The target is a DUF1652 domain-containing protein from Pseudomonas.

Target sequence: MISPLELCQIIESAFLPTRCVCKIDGDGRMTVNLYPSQKGHASFFVDGIRVDTLSSSRVIANLVSELRLEFSKKGLPNHSMR

Starting nanobody, numbered sequentially: QVQLVESGGGLVQAGGSLRLSCAASGSTISGDELGWYRQAPGKQRELVATIDPDGDTNYADSVKGRFTISRDNAKNTVYLQMNSLKPEDTAVYYCRHRKRLGFGYVEYWGQGTQVTVSS

All structures and binding outcomes here are computed predictions, not measurements.

## Design 1

The starting nanobody is the first reference, and its CDR3 loop receives R98→G, F103→W and Y108→M. R98 forms a salt bridge with target D47, F103 packs against target V46, I49, L63, E66 and L67, and Y108 hydrogen-bonds to target E70 and rests on K74.

In this variant, the predicted bond with the target is weaker, so the reference stands. W103 keeps the old packing and adds a hydrogen bond to E66, but G98 has no steady partner, M108 lies against target F44 instead, and the pose shifts. Losing two polar anchors may outweigh anything tryptophan adds.

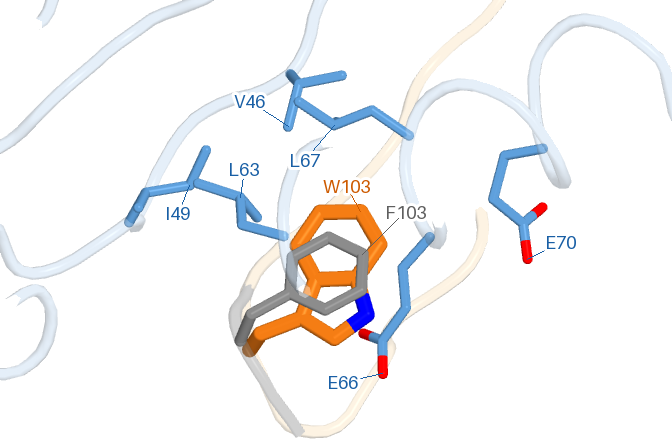
F103→W beside target V46, I49, L63, E66 and L67, with the old side chain gray, the new one orange and target residues blue. Throughout, dashed lines are the polar contacts of just the one model drawn; the text counts only contacts that most of the models share.

## Design 2

The changes are R98→H, G104→K and E107→D. R98 pairs with target D47, G104 only grazes target D47, G48 and I49, and E107 bonds backbone to backbone with target F45.

Carrying these, the binder is expected to attach much less firmly. No reliable pose emerges. Histidine, shorter than arginine and usually neutral, may forfeit the salt bridge, while lysine may crowd the target strand.

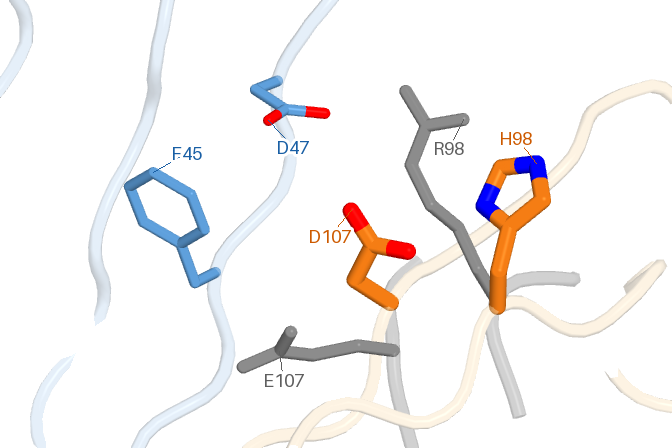
E107→D and R98→H near target F45 and D47.

## Design 3

V106→A trims a CDR3 side chain that packs against target F44 and V46.

The variant is predicted to bind more avidly and becomes the reference. A106 touches target E70 instead. One interpretation is that the smaller side chain lets the loop settle between the target's strand and helix.

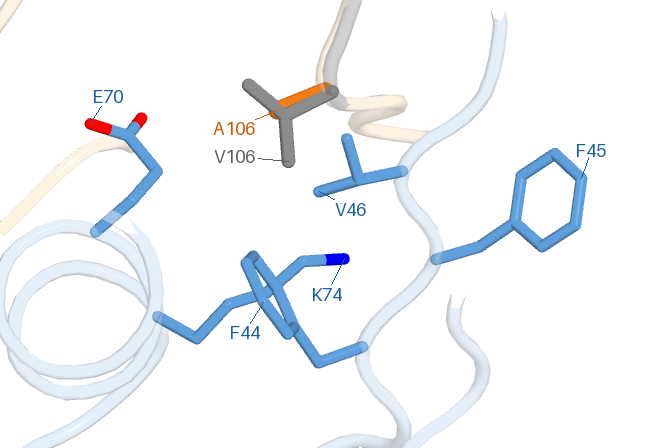
V106→A among target F44, V46 and E70.

## Design 4

Y108→R replaces the tyrosine that hydrogen-bonds to target E70 and leans on K74.

The modelled bond is far weaker than in the reference, and the binder has no dependable placement. Arginine could in principle pair with E70, but it lacks the ring and brings positive charge toward target K73 and K74, which may repel it.

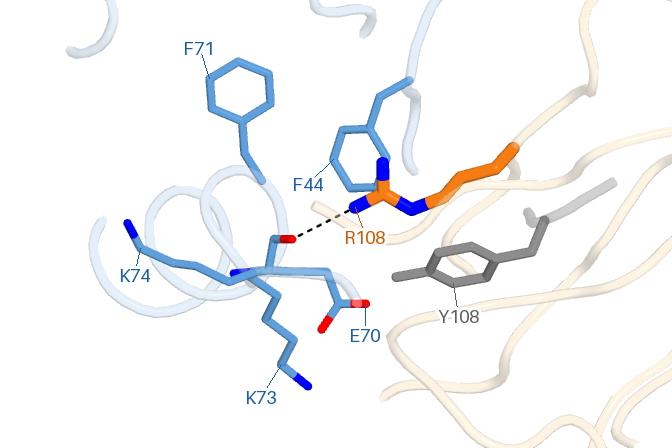
Y108→R near target F44, E70, K73 and K74.

## Design 5

This design combines R96→H, Y105→F and E107→N in CDR3. R96 has no steady target contact, while Y105 and E107 make backbone hydrogen bonds with target D47 and F45, respectively.

With these changes the binder is predicted to attach more firmly, and all three pass into the new reference. The backbone bonds persist, and N107 adds hydrogen bonds to D47 and the F45 backbone. Binder A106 and Y108 gain packing on target F44, although F103 leaves target I49. Replacing an acid with a neutral amide beside D47 plausibly helps, but its share is not isolated.

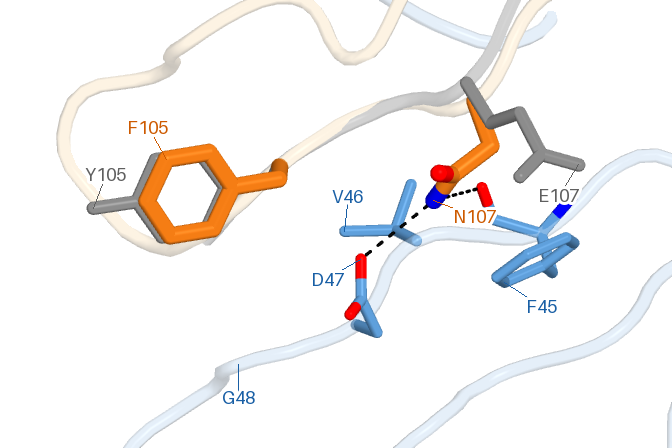
E107→N and Y105→F along target F45, V46, D47 and G48.

## Design 6

F105→G removes the ring from a residue whose contact is a backbone hydrogen bond with target D47.

The variant is expected to bind far less avidly than the reference. That bond survives, and binder R98 even gains one to the D47 backbone, so the contacts do not explain the loss. Glycine, next to the binder's G104, may make the loop too flexible.

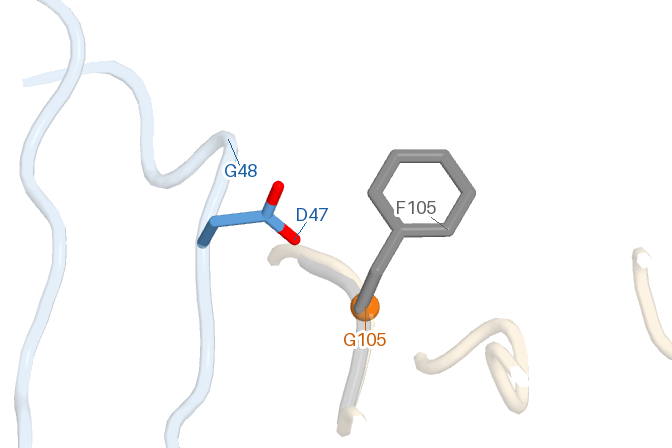
F105→G beside target D47 and G48.

## Design 7

The changes are F103→E, N107→I and Y108→W. F103 packs on target L63, E66 and L67, N107 hydrogen-bonds to target F45 and D47, and Y108 touches target F44, E70 and K74.

The predicted bond is much weaker, with no credible pose. Each change is a possible cause: glutamate puts charge among leucines and near another acid, isoleucine cannot make side-chain hydrogen bonds, and tryptophan lacks the hydroxyl.

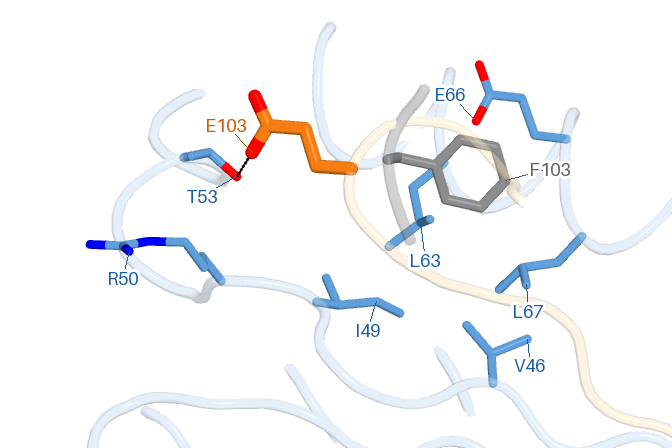
F103→E amid target V46, I49, L63, E66 and L67.

## Design 8

L101→K, F103→I and F105→N alter the middle of CDR3. L101 packs on target V46 and E70, F103 lies against the helix around target L63, and F105 bonds to the backbone of target D47.

Carrying these, the binder is expected to attach far less firmly, and its position is uncertain. Removing two rings and putting a charge on the leucine's site probably sacrifices too much nonpolar packing.

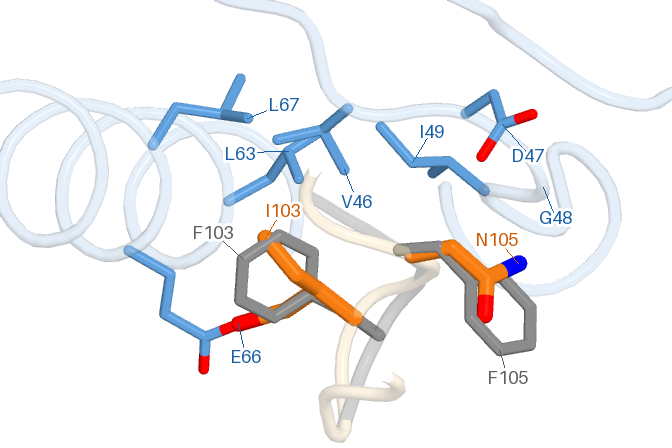
F103→I and F105→N near target V46, D47, L63 and L67.

## Design 9

R98→L, F105→Y and N107→S change three residues that all contact target D47, through a salt bridge, a backbone bond and a hydrogen bond, respectively.

This variant is predicted to bind much less avidly than the reference. Y105 and S107 preserve the backbone pairing, but L98 has no lasting contact and S107 lacks the extra bonds of asparagine. Packing by binder A106 and Y108 also thins. The likeliest cost is that D47 loses both side-chain partners.

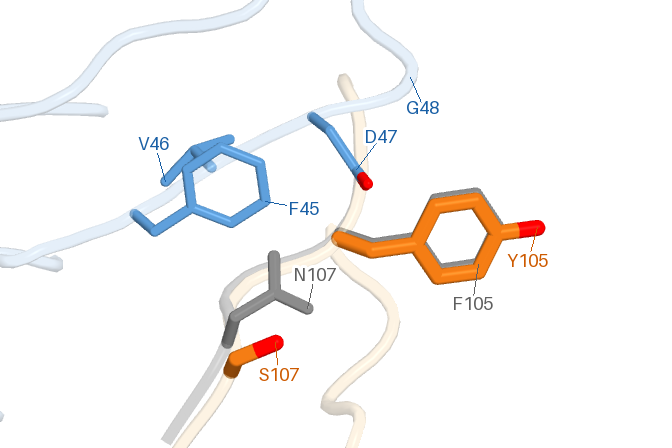
N107→S and F105→Y along target F45, V46, D47 and G48.

## Design 10

T28→S in CDR1, D56→N in CDR2 and G102→L in CDR3 replace residues with no steady target contact.

The computed bond is stronger, and this design becomes the reference. S28 and N56 still make no lasting contact, but the L102 backbone hydrogen-bonds to target E66. Binder L101 gains packing on E66, and F103 trades target L67 for L54 and V59. Leucine may restrain the loop in a useful shape, though the other two changes could contribute.

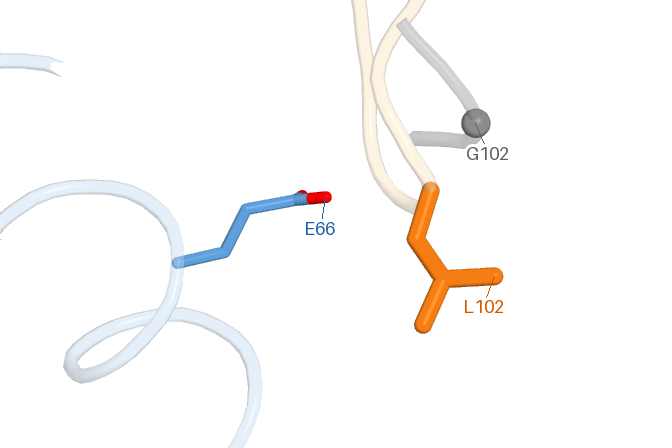
G102→L beside target E66.

## Design 11

F103→I replaces a ring that now touches target L54, V59, N62, L63 and E66.

With isoleucine, the binder is predicted to attach less firmly than the reference. I103 reaches only target L63, E66 and L67. Binder L101 loses packing on target V46 and E66, and L102 loses its hydrogen bond. Nonpolar character alone seems insufficient, since the ring's reach apparently helps seat its neighbors.

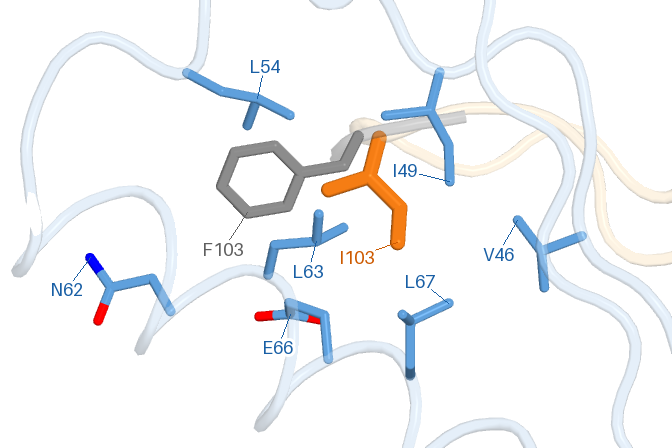
F103→I among target L54, N62, L63, E66 and L67.

## Design 12

The changes are L101→R, F105→R and A106→V. L101 packs on target V46, E66 and E70, F105 bonds to the backbone of target D47, and A106 touches target F44 and E70.

The variant is expected to bind far less avidly. R105 keeps the backbone bond and V106 adds contact with V46. R101 forms a salt bridge with E70 but sits near the like charge of target K73, while binder K99 loses the same pair of interactions. The salt bridge thus appears merely to change hands, at the cost of leucine's packing. Valine also undoes the change favored in design 3.

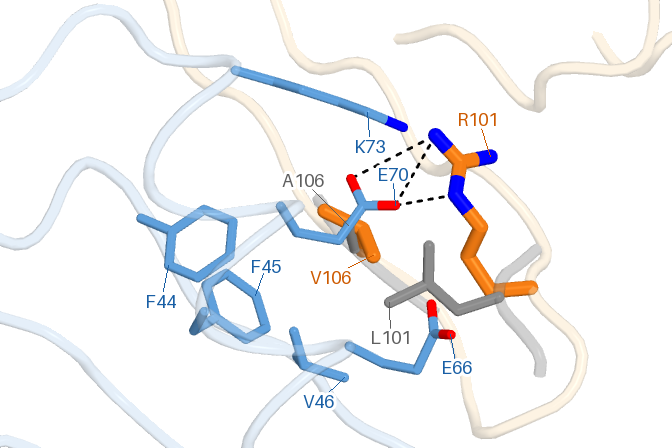
A106→V and L101→R near target F44, V46, E70 and K73.

## Design 13

This design carries L101→K, L102→I and F105→K. L101 packs on target V46, E66 and E70, while the backbones of L102 and F105 bond to target E66 and D47, respectively.

The modelled bond is far weaker than in the reference, and no convincing pose forms. As in design 12, positive charges replace nonpolar side chains at 101 and 105. Nearby target acids apparently do not compensate, although I102 may share the blame.

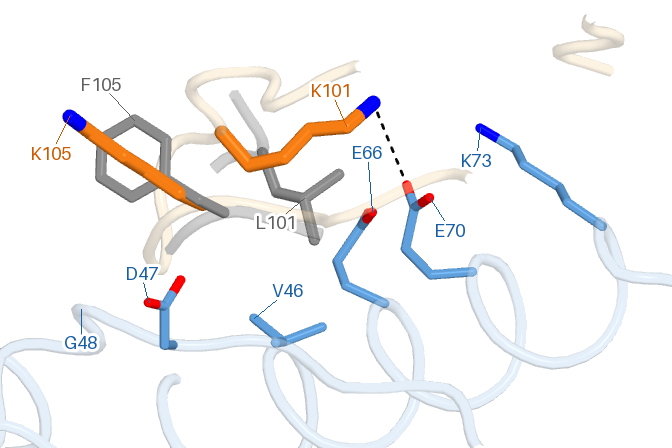
L101→K and F105→K near target V46, D47, E66 and E70.

## Design 14

The changes are R98→W, G104→Q and F105→Y. R98 and F105 both engage target D47, and G104 brushes the target strand from V46 to I49.

Carrying these, the binder is predicted to attach much less firmly, without a trustworthy pose. Tryptophan cannot make the salt bridge, and glutamine may need more room than the strand allows.

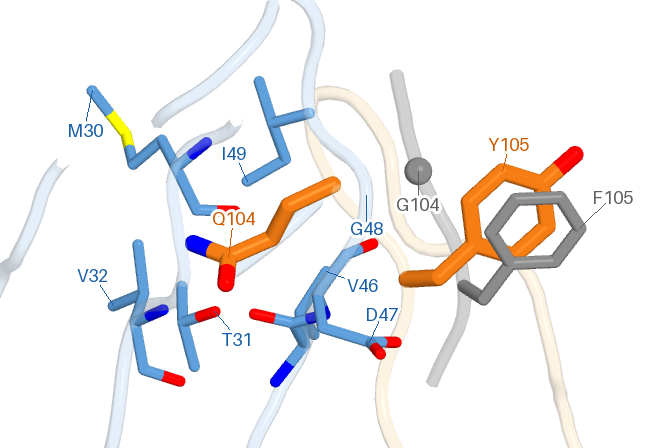
G104→Q and F105→Y, laid onto the reference pose, near target V46, D47, G48 and I49.

## Design 15

G104→R alone adds a long side chain where glycine skims target V46 to I49.

The variant is expected to bind far less avidly than the reference, and cannot be placed reliably. Together with the lysine and glutamine designs, this suggests that position 104 either lacks room for a long side chain or needs a backbone shape that glycine adopts most easily.

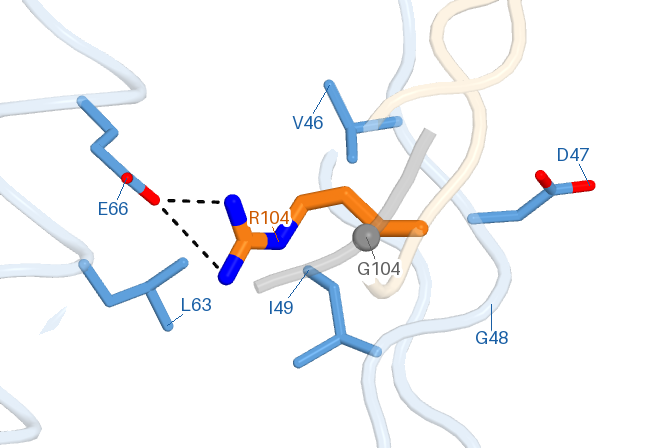
G104→R near target V46, D47, G48 and I49.

## Design 16

F105→Y adds a hydroxyl to the residue that bonds to the backbone of target D47.

The predicted bond is about as strong as in the reference, which is kept. The backbone contact is unchanged, and either ring seems to serve. The losses in designs 9 and 14, and the gain in design 5, therefore probably come from their other changes.

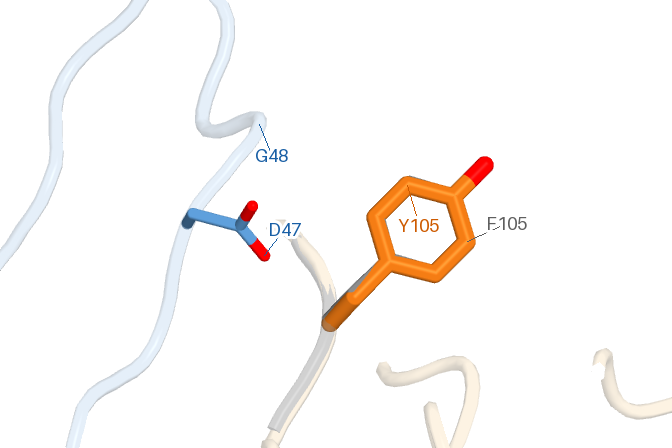
F105→Y beside target D47 and G48.

## Design 17

Y108→F removes the hydroxyl from a residue that packs on target F44, E70 and K74 and hydrogen-bonds to both the side chain and backbone of E70.

With phenylalanine, the binder is expected to attach far less firmly than the reference. F108 still touches F44 and K74 but loses E70 entirely, and binder K99 loses its salt bridge to E70 too. Unlike the hydroxyl at 105, this one has a partner and seems to organize the surrounding contacts.

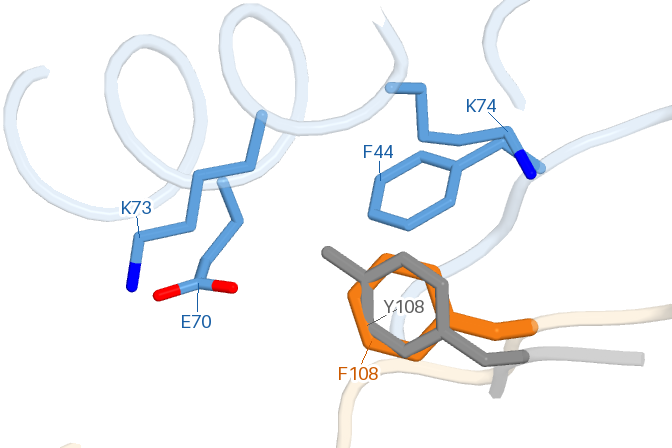
Y108→F among target F44, E70, K73 and K74.

## What the predictions favor

The best binder is design 10, which carries T28→S, D56→N, R96→H, G102→L, Y105→F, V106→A and E107→N. It is predicted to bind far more strongly than the starting nanobody, with a confidently modelled interface.

Final sequence: QVQLVESGGGLVQAGGSLRLSCAASGSSISGDELGWYRQAPGKQRELVATIDPDGNTNYADSVKGRFTISRDNAKNTVYLQMNSLKPEDTAVYYCHHRKRLLFGFANYWGQGTQVTVSS

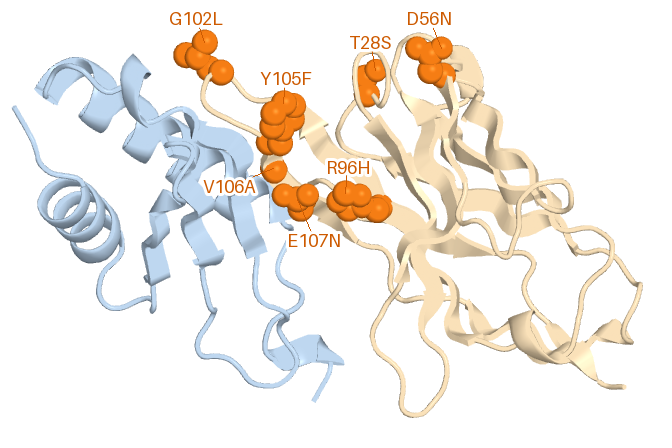
The final complex, with the target pale blue, the binder pale orange and side chains that differ from the start as orange spheres.

The predictions favor a CDR3 that pairs with the target strand at F45 and D47 while packing against the helix from V59 to K74. The binder's Q1 and V2 add contacts near that helix's end.

Along the strand, the preferred binder residues are glycine at 104, phenylalanine or tyrosine at 105 and a small alanine at 106. R98 and N107 supply charged and polar partners for target D47, though neither is tested alone. Against the helix, the favored set is K99 pairing with target E70, nonpolar L101, L102 bonding through its backbone to target E66, the ring of F103 reaching target L54, V59 and L63, and Y108 with its hydroxyl on E70.

The changes to avoid are long side chains at 104, glycine at 105, isoleucine at 103 and loss of tyrosine at 108. Combinations that replace R98 or put positive charge at 101 and 105 also fare poorly in the predictions, so a nearby target acid is not reason enough to add a basic residue.